The target is a bacterial arsenate reductase.

Target sequence: MASDDRPLRVLFLCTGNSCRSQMAEAWAGALLPKAIEAFSAGTYPVPLNPMAVRAMAEVGIDISRNLSKPLGDIAAQFDVIVTVCDSAREACPLVPGARVIHVGFDDPPRLARGARRDDEAMPHYRRVRDEIRAFIETLPGAILPAQPLHHLSSRSIP

Starting minibinder sequence: GEEEEEEELREIEELFYEIMHRLQRNYWADWERLEGDGEERERLEEFYRRIKMRLYAILRRAREAQ

This is the structural model for those sequences.
């Protein structure tokens, strides 16, 4: 039959793959482990931001061993590409068969540019972290043509 | 044989990830040292991006050879 219950492969794409797309990948893995196989990449990567690591650790998700990476080094075809900044939407390659969704999140490093200490910077990372979580919680309704997740009233949160 | 090629790939991948984690830590240490010097932060960023892209190209070639 055409219904294959494999997880959808979802790529979260930003410019740096250092903060927002890493948070999105991590939230998807934590909240939707059976529905989504999550990936992230950058169109012009910079190293994983330690403030993003700290922000995710505060909610019990360890991304400290993640790496930022260019899109071309993920050996997978994607069902959905989620671009998380305007630059990533403009640079997103055409992928036959993939649905592209754009959600623009504020850039925490840019928001934090005036901070002198980590505790001044962290609220910007926390806000965007939590906005990304809220978006991830909407993904089953936005990307799944069938309704298996709607019939599961429970969330699997590690 | 195939076992030796698979072991060689695992060793390359292991080394690659170790190098990438060290580069990641070094980048942020340098970035912090360069606070207030936007031009040097741009040069640092370009330097690490270039190295990262070269290392990923090496890994891709190693995987394609399997």

Every structure and binding outcome described here is a computed prediction rather than a measurement.

What happens when Tyr17→Trp enlarges an aromatic side chain in the binder's first helix? The variant underperforms the starting design in silico. Tyrosine rests against the target's Leu67, but with tryptophan the binder cannot be placed reliably, so crowding is only a possible explanation. The starting design remains the baseline.

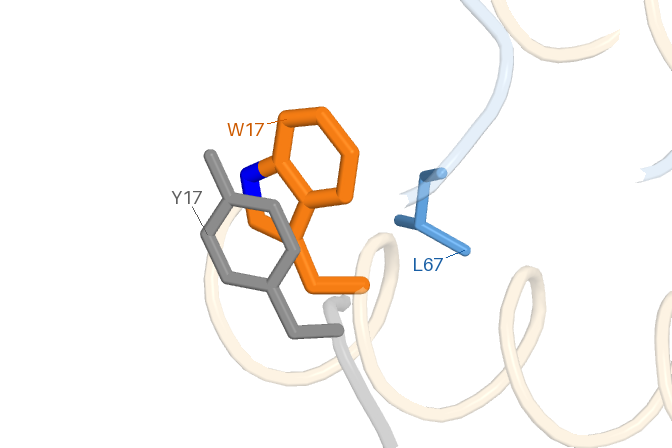
Binder Tyr17→Trp near target Leu67, with the old side chain gray, the new one orange and the target blue. In every panel, a dashed line is a polar contact in that particular model; the text goes by what most predictions agree on, which may be fewer bonds.

How does Gln24→Ile, further along that helix, fare? It is predicted to be strongly deleterious and is dropped. Glutamine lies against target Pro47 and Leu48 and hydrogen-bonds to the backbone of Leu48 and Asn66. An isoleucine side chain cannot make such bonds, which may explain the loss, although the variant's placement is uncertain.

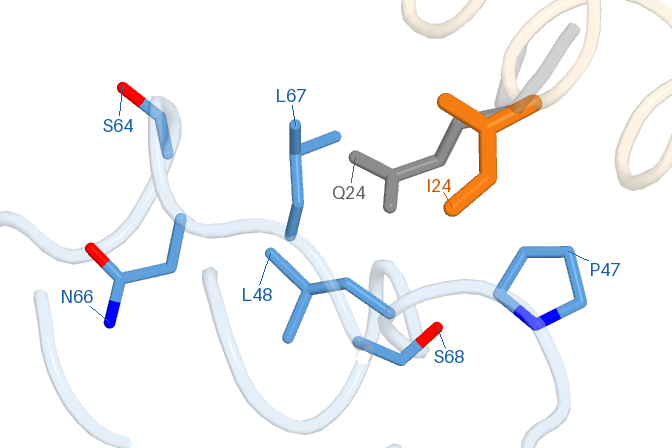
Gln24→Ile, overlaid on the earlier complex, among target Pro47, Leu48, Ser64 and Asn66.

What does Lys52→Met do in the second helix? It outperforms the baseline in silico by a wide margin and is carried forward. Lysine touches target Pro45 and hydrogen-bonds to Ser68. Methionine gives up that bonding but nestles against Pro45, Val46, Pro47 and Ser68. A flexible, uncharged chain probably suits this largely nonpolar patch, where burying a charge would be costly.

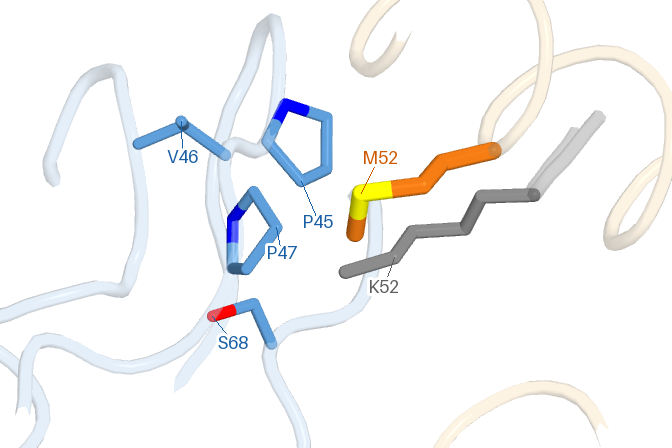
Lys52→Met beside target Pro45, Val46, Pro47 and Ser68.

Suppose the second helix takes Glu45→Lys and Arg50→Asn together: what follows? The pair is predicted to be deleterious, so the baseline stands. Binder position 45 largely withdraws from target Val46, and position 50 loses its faint contact with target Tyr44. The binder's Met52 also separates from Val46. Looser packing along this loop may be responsible, but neither mutation can be singled out.

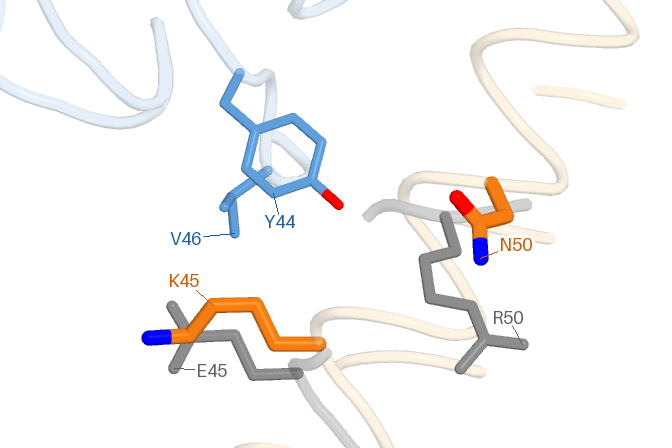
Glu45→Lys and Arg50→Asn with target Tyr44 and Val46.

What about reversing the neighboring charge with Glu46→Lys? This step is predicted to be neutral and is not kept. Glutamate leans on target Tyr44 and hydrogen-bonds to it, whereas lysine only grazes it, suggesting that the interaction contributes little.

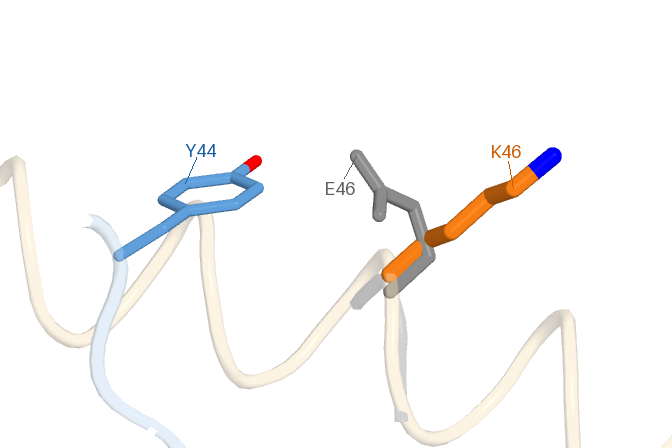
Glu46→Lys next to target Tyr44.

How does the design respond to Met52→Gln? It underperforms in silico, and methionine stays. Glutamine hydrogen-bonds to target Ser68, as the original lysine does, but gives up methionine's fit against Pro45, Val46 and Pro47. Taken together, the three side chains suggest that nonpolar packing matters more here than a hydrogen bond.

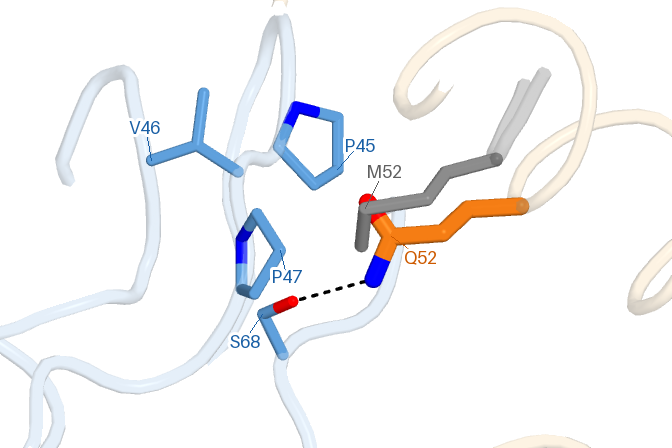
Met52→Gln with target Pro45, Val46, Pro47 and Ser68.

Does Glu46→Leu change the picture? The computed result is level with the baseline, which is retained. Leucine keeps contact with target Tyr44 without the hydrogen bond, so a purely nonpolar contact appears to serve about equally well.

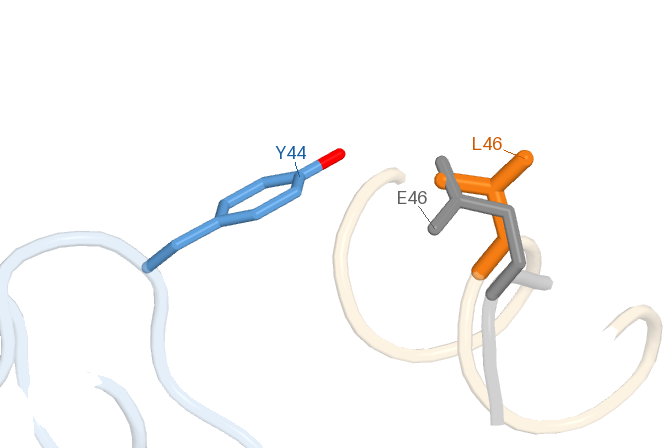
Glu46→Leu beside target Tyr44.

And what of the more flexible Glu46→Met? It too is predicted to be neutral, and glutamate remains. Methionine lies against target Tyr44, while the binder's Met52 slips away from target Ser68. With acidic, basic and nonpolar residues performing alike, position 46 looks permissive.

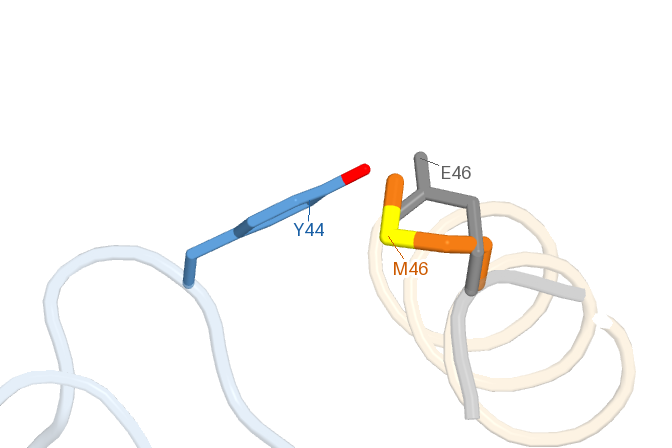
Glu46→Met alongside target Tyr44.

What comes of shortening a side chain in the binder's loop with Glu35→Asp? The outcome is essentially unchanged in silico, and the mutation is left behind. Glutamate only brushes target Arg116 and aspartate finds no lasting partner, so there seems to be little at stake.

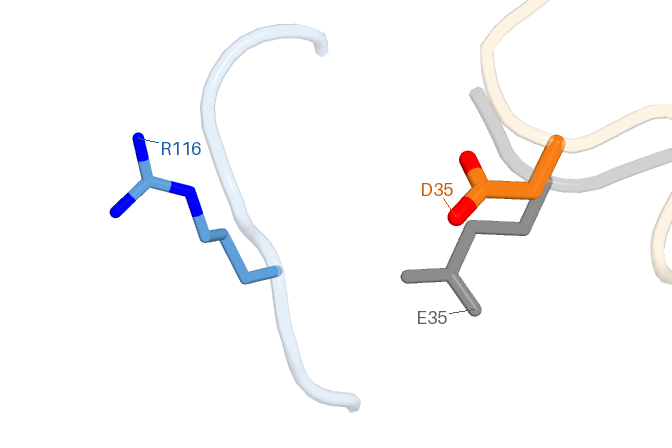
Glu35→Asp near target Arg116.

Does trimming the first helix's side chain with Glu32→Ala matter? The prediction is neutral, leaving the baseline in place. Neither residue holds a consistent contact with the target, which fits the lack of effect.

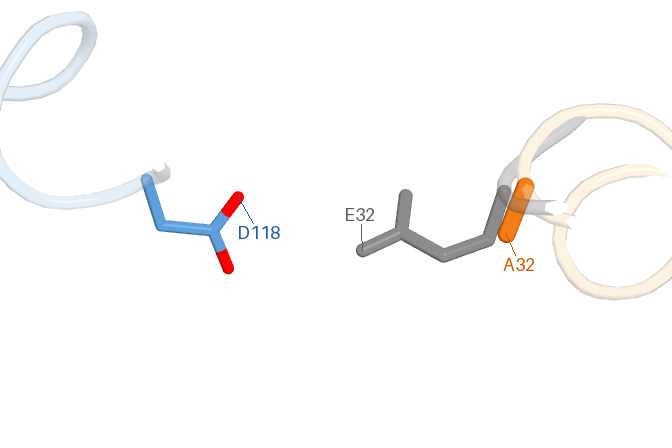
Glu32→Ala shown with target Asp118.

Where does Glu14→Arg, a charge reversal earlier in that helix, lead? It is predicted to be beneficial and joins the baseline. Neither side chain engages the target steadily. Elsewhere, binder Gln24 trades its bond to the target backbone at Leu48 for one at Ser64, and binder Trp28 reaches target Val53. The effect may be indirect, since the contacts do not clearly explain it.

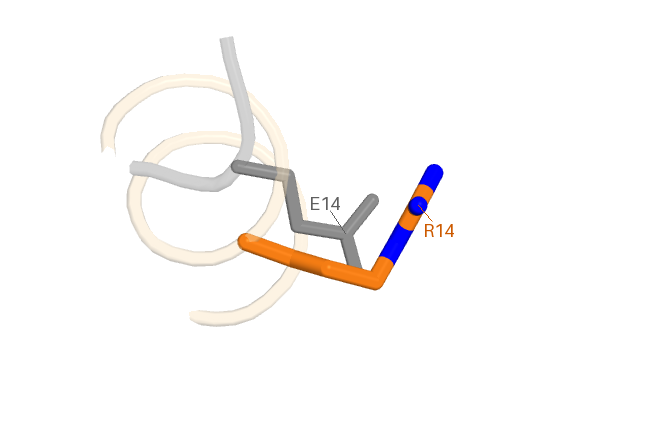
Glu14→Arg, with no target residue near enough to draw.

What if Gln24→Asp in the first helix accompanies Arg41→Asn in the second? The combination underperforms in silico and is discarded. The shorter aspartate touches target Pro47 but lacks glutamine's bonds to the backbone of Ser64 and Asn66. Asparagine, meanwhile, loses arginine's salt bridge to target Asp118. Either loss could matter, and this step does not separate them.

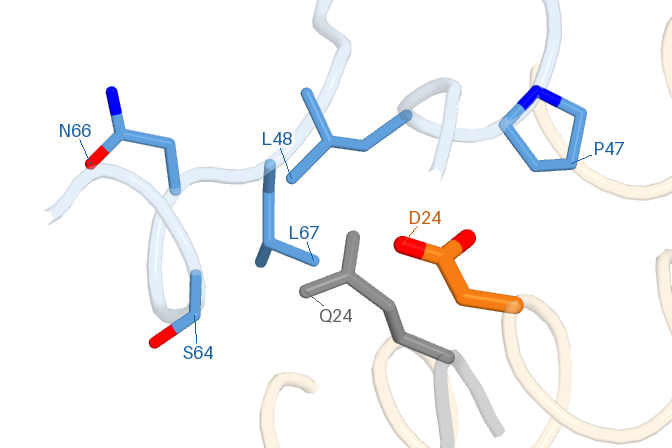
Gln24→Asp among target Pro47, Leu48, Ser64, Asn66 and Leu67.

How do Tyr17→Ala and the loop mutation Glu35→Phe perform together? They match the baseline in silico and are not adopted. Alanine scarcely reaches target Leu67, while phenylalanine leaves glutamate's target partners, Arg117 and Asp118, for Gly114, Ala115 and Arg116. Binder Gln24 also loses its bonds to the target backbone. Gains may offset losses, or these contacts may be dispensable in this setting.

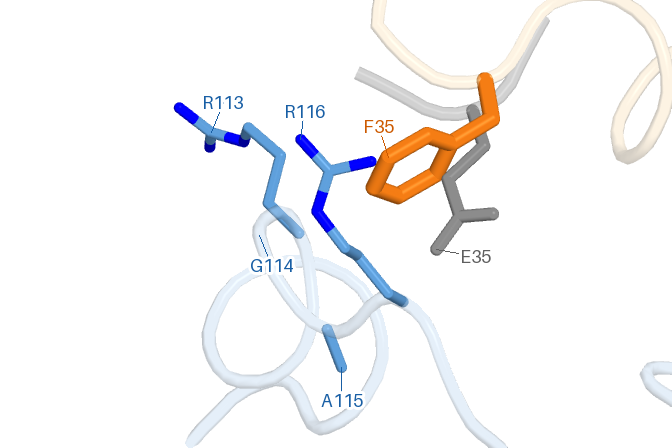
Glu35→Phe, with the old binder overlaid on the new complex, near target Arg113, Gly114, Ala115 and Arg116.

What is the effect of Arg49→Glu in the second helix? It is predicted to be neutral, so the baseline holds. Arginine hydrogen-bonds to target Tyr44 and stretches along Tyr44, Pro45 and Val46, whereas glutamate meets only Val46. Neither the positive charge nor that hydrogen bond appears essential.

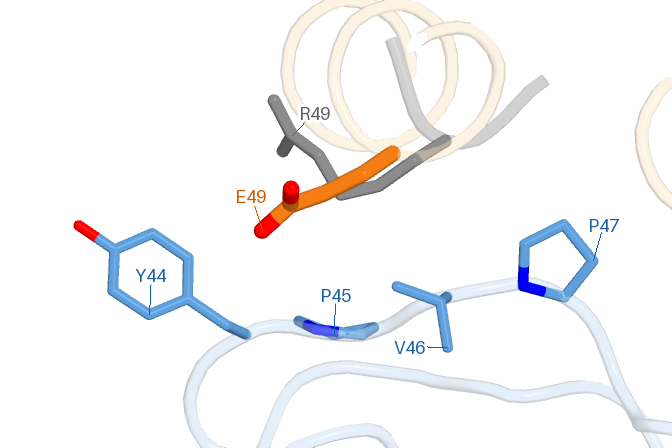
Arg49→Glu beside the target loop from Tyr44 to Pro47.

How does the same helix take Arg49→Met with Met53→Val? This pair outperforms the baseline in silico and replaces it. Binder Met49 settles against target Tyr44 and Val46, while the smaller Val53 relinquishes target Pro45 and Pro70 and only skims Tyr44. Binder Gln24 regains its bond to the backbone of target Leu48, and binder Trp31 meets target Asn49. Methionine plausibly suits the nonpolar loop, but the credit belongs to the pair.

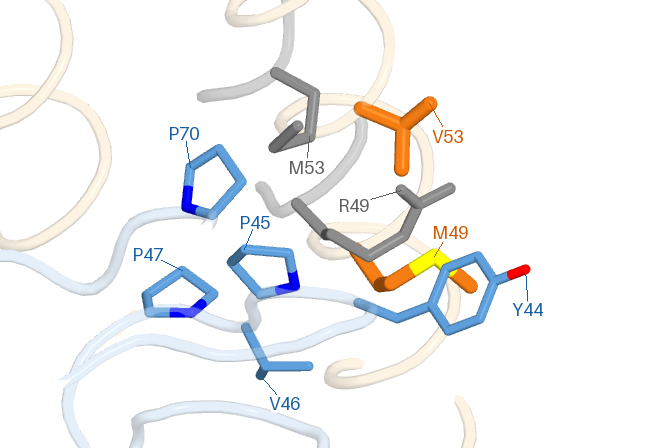
Arg49→Met and Met53→Val with target Tyr44, Pro45, Val46, Pro47 and Pro70.

What happens when Trp28→Asp swaps a large ring for a small acid in the first helix? The change is predicted to be neutral and is not retained. Tryptophan covers target Leu48, Pro50, Val53 and Ser64 and bonds to the Leu48 backbone, while aspartate keeps only Pro50. Binder Gln24 and Tyr27 pick up contacts with target prolines, but these do not readily explain why so large a loss is tolerated.

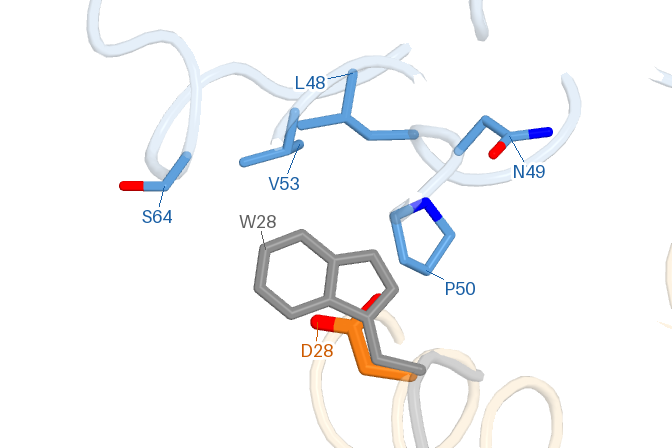
Trp28→Asp among target Leu48, Asn49, Pro50, Val53 and Ser64.

Does Glu42→Trp in the second helix shift the outcome? It performs on a par with the baseline in silico, and glutamate stays. Tryptophan forfeits the salt bridge to target Arg113 yet still lies against that residue. Aromatic rings can pair favorably with arginine, which might compensate.

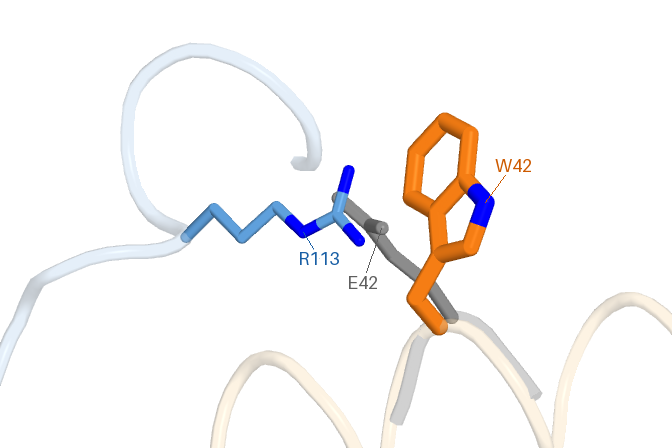
Glu42→Trp next to target Arg113.

What results from shortening two side chains with Glu35→Asp and Glu42→Ala? The predicted effect is neutral, and the baseline is unchanged. Aspartate preserves the binder loop's bond to the backbone of target Asp118, still close to that residue's like charge. Alanine nearly loses touch with target Arg113, suggesting that neither a salt bridge nor a large side chain is needed at binder position 42.

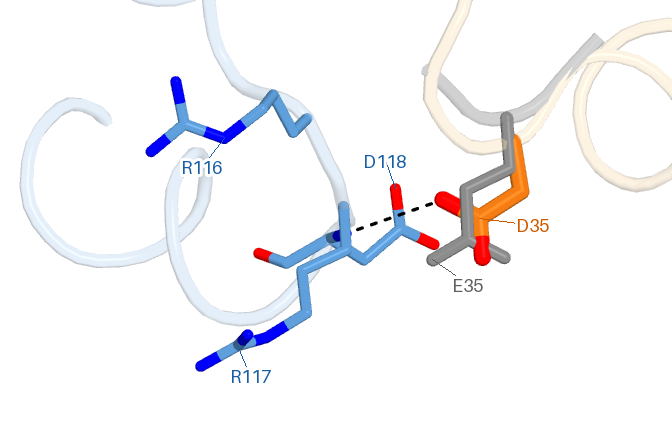
Glu35→Asp beside target Arg116, Arg117 and Asp118.

The best design overall carries Glu14→Arg, Arg49→Met, Lys52→Met and Met53→Val. It far outperforms the starting design in silico, and its interface is modelled with confidence.

Final sequence: GEEEEEEELREIERLFYEIMHRLQRNYWADWERLEGDGEERERLEEFYMRIMVRLYAILRRAREAQ

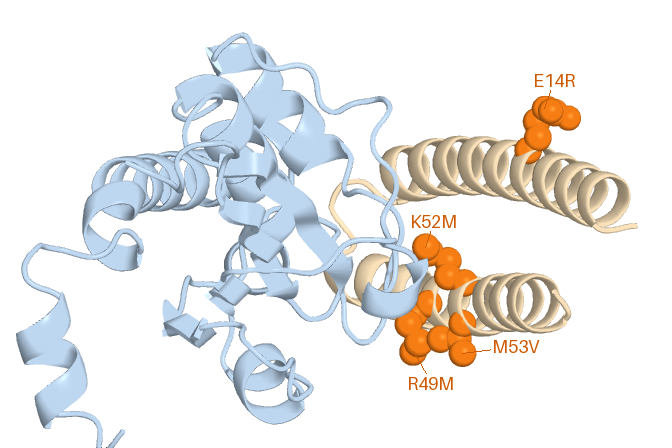
The whole final complex, with the target pale blue, the binder pale orange and the side chains that differ from the start as orange spheres.

What, then, does this target want from a binder? Above all, the predictions favor nonpolar packing against its loop from Tyr44 to Pro47. Methionine at binder position 52 is the clearest case, preferred over both lysine and glutamine. Met49 and Val53 are favored as a pair, and Arg14 is favored over glutamate without any lasting contact of its own.

The predictions also favor keeping glutamine at binder position 24, where its amide reaches the target backbone at Leu48, Ser64 and Asn66. Nearby, binder Tyr17, Met20 and His21 gather around target Leu67. On the second helix, Tyr56 rests against target Lys69, Pro70 and Asp73, while binder Arg41 and Arg63 form salt bridges with target Asp118 and Asp73, respectively, though none of these three is tested alone.

Binder positions 28, 32, 35, 42 and 46 tolerate the replacements tried, so even an extensive modelled contact need not be essential. The changes to avoid, by these predictions, are a polar or charged residue at 52, isoleucine at 24, tryptophan at 17, and the pairings of Gln24→Asp with Arg41→Asn and Glu45→Lys with Arg50→Asn.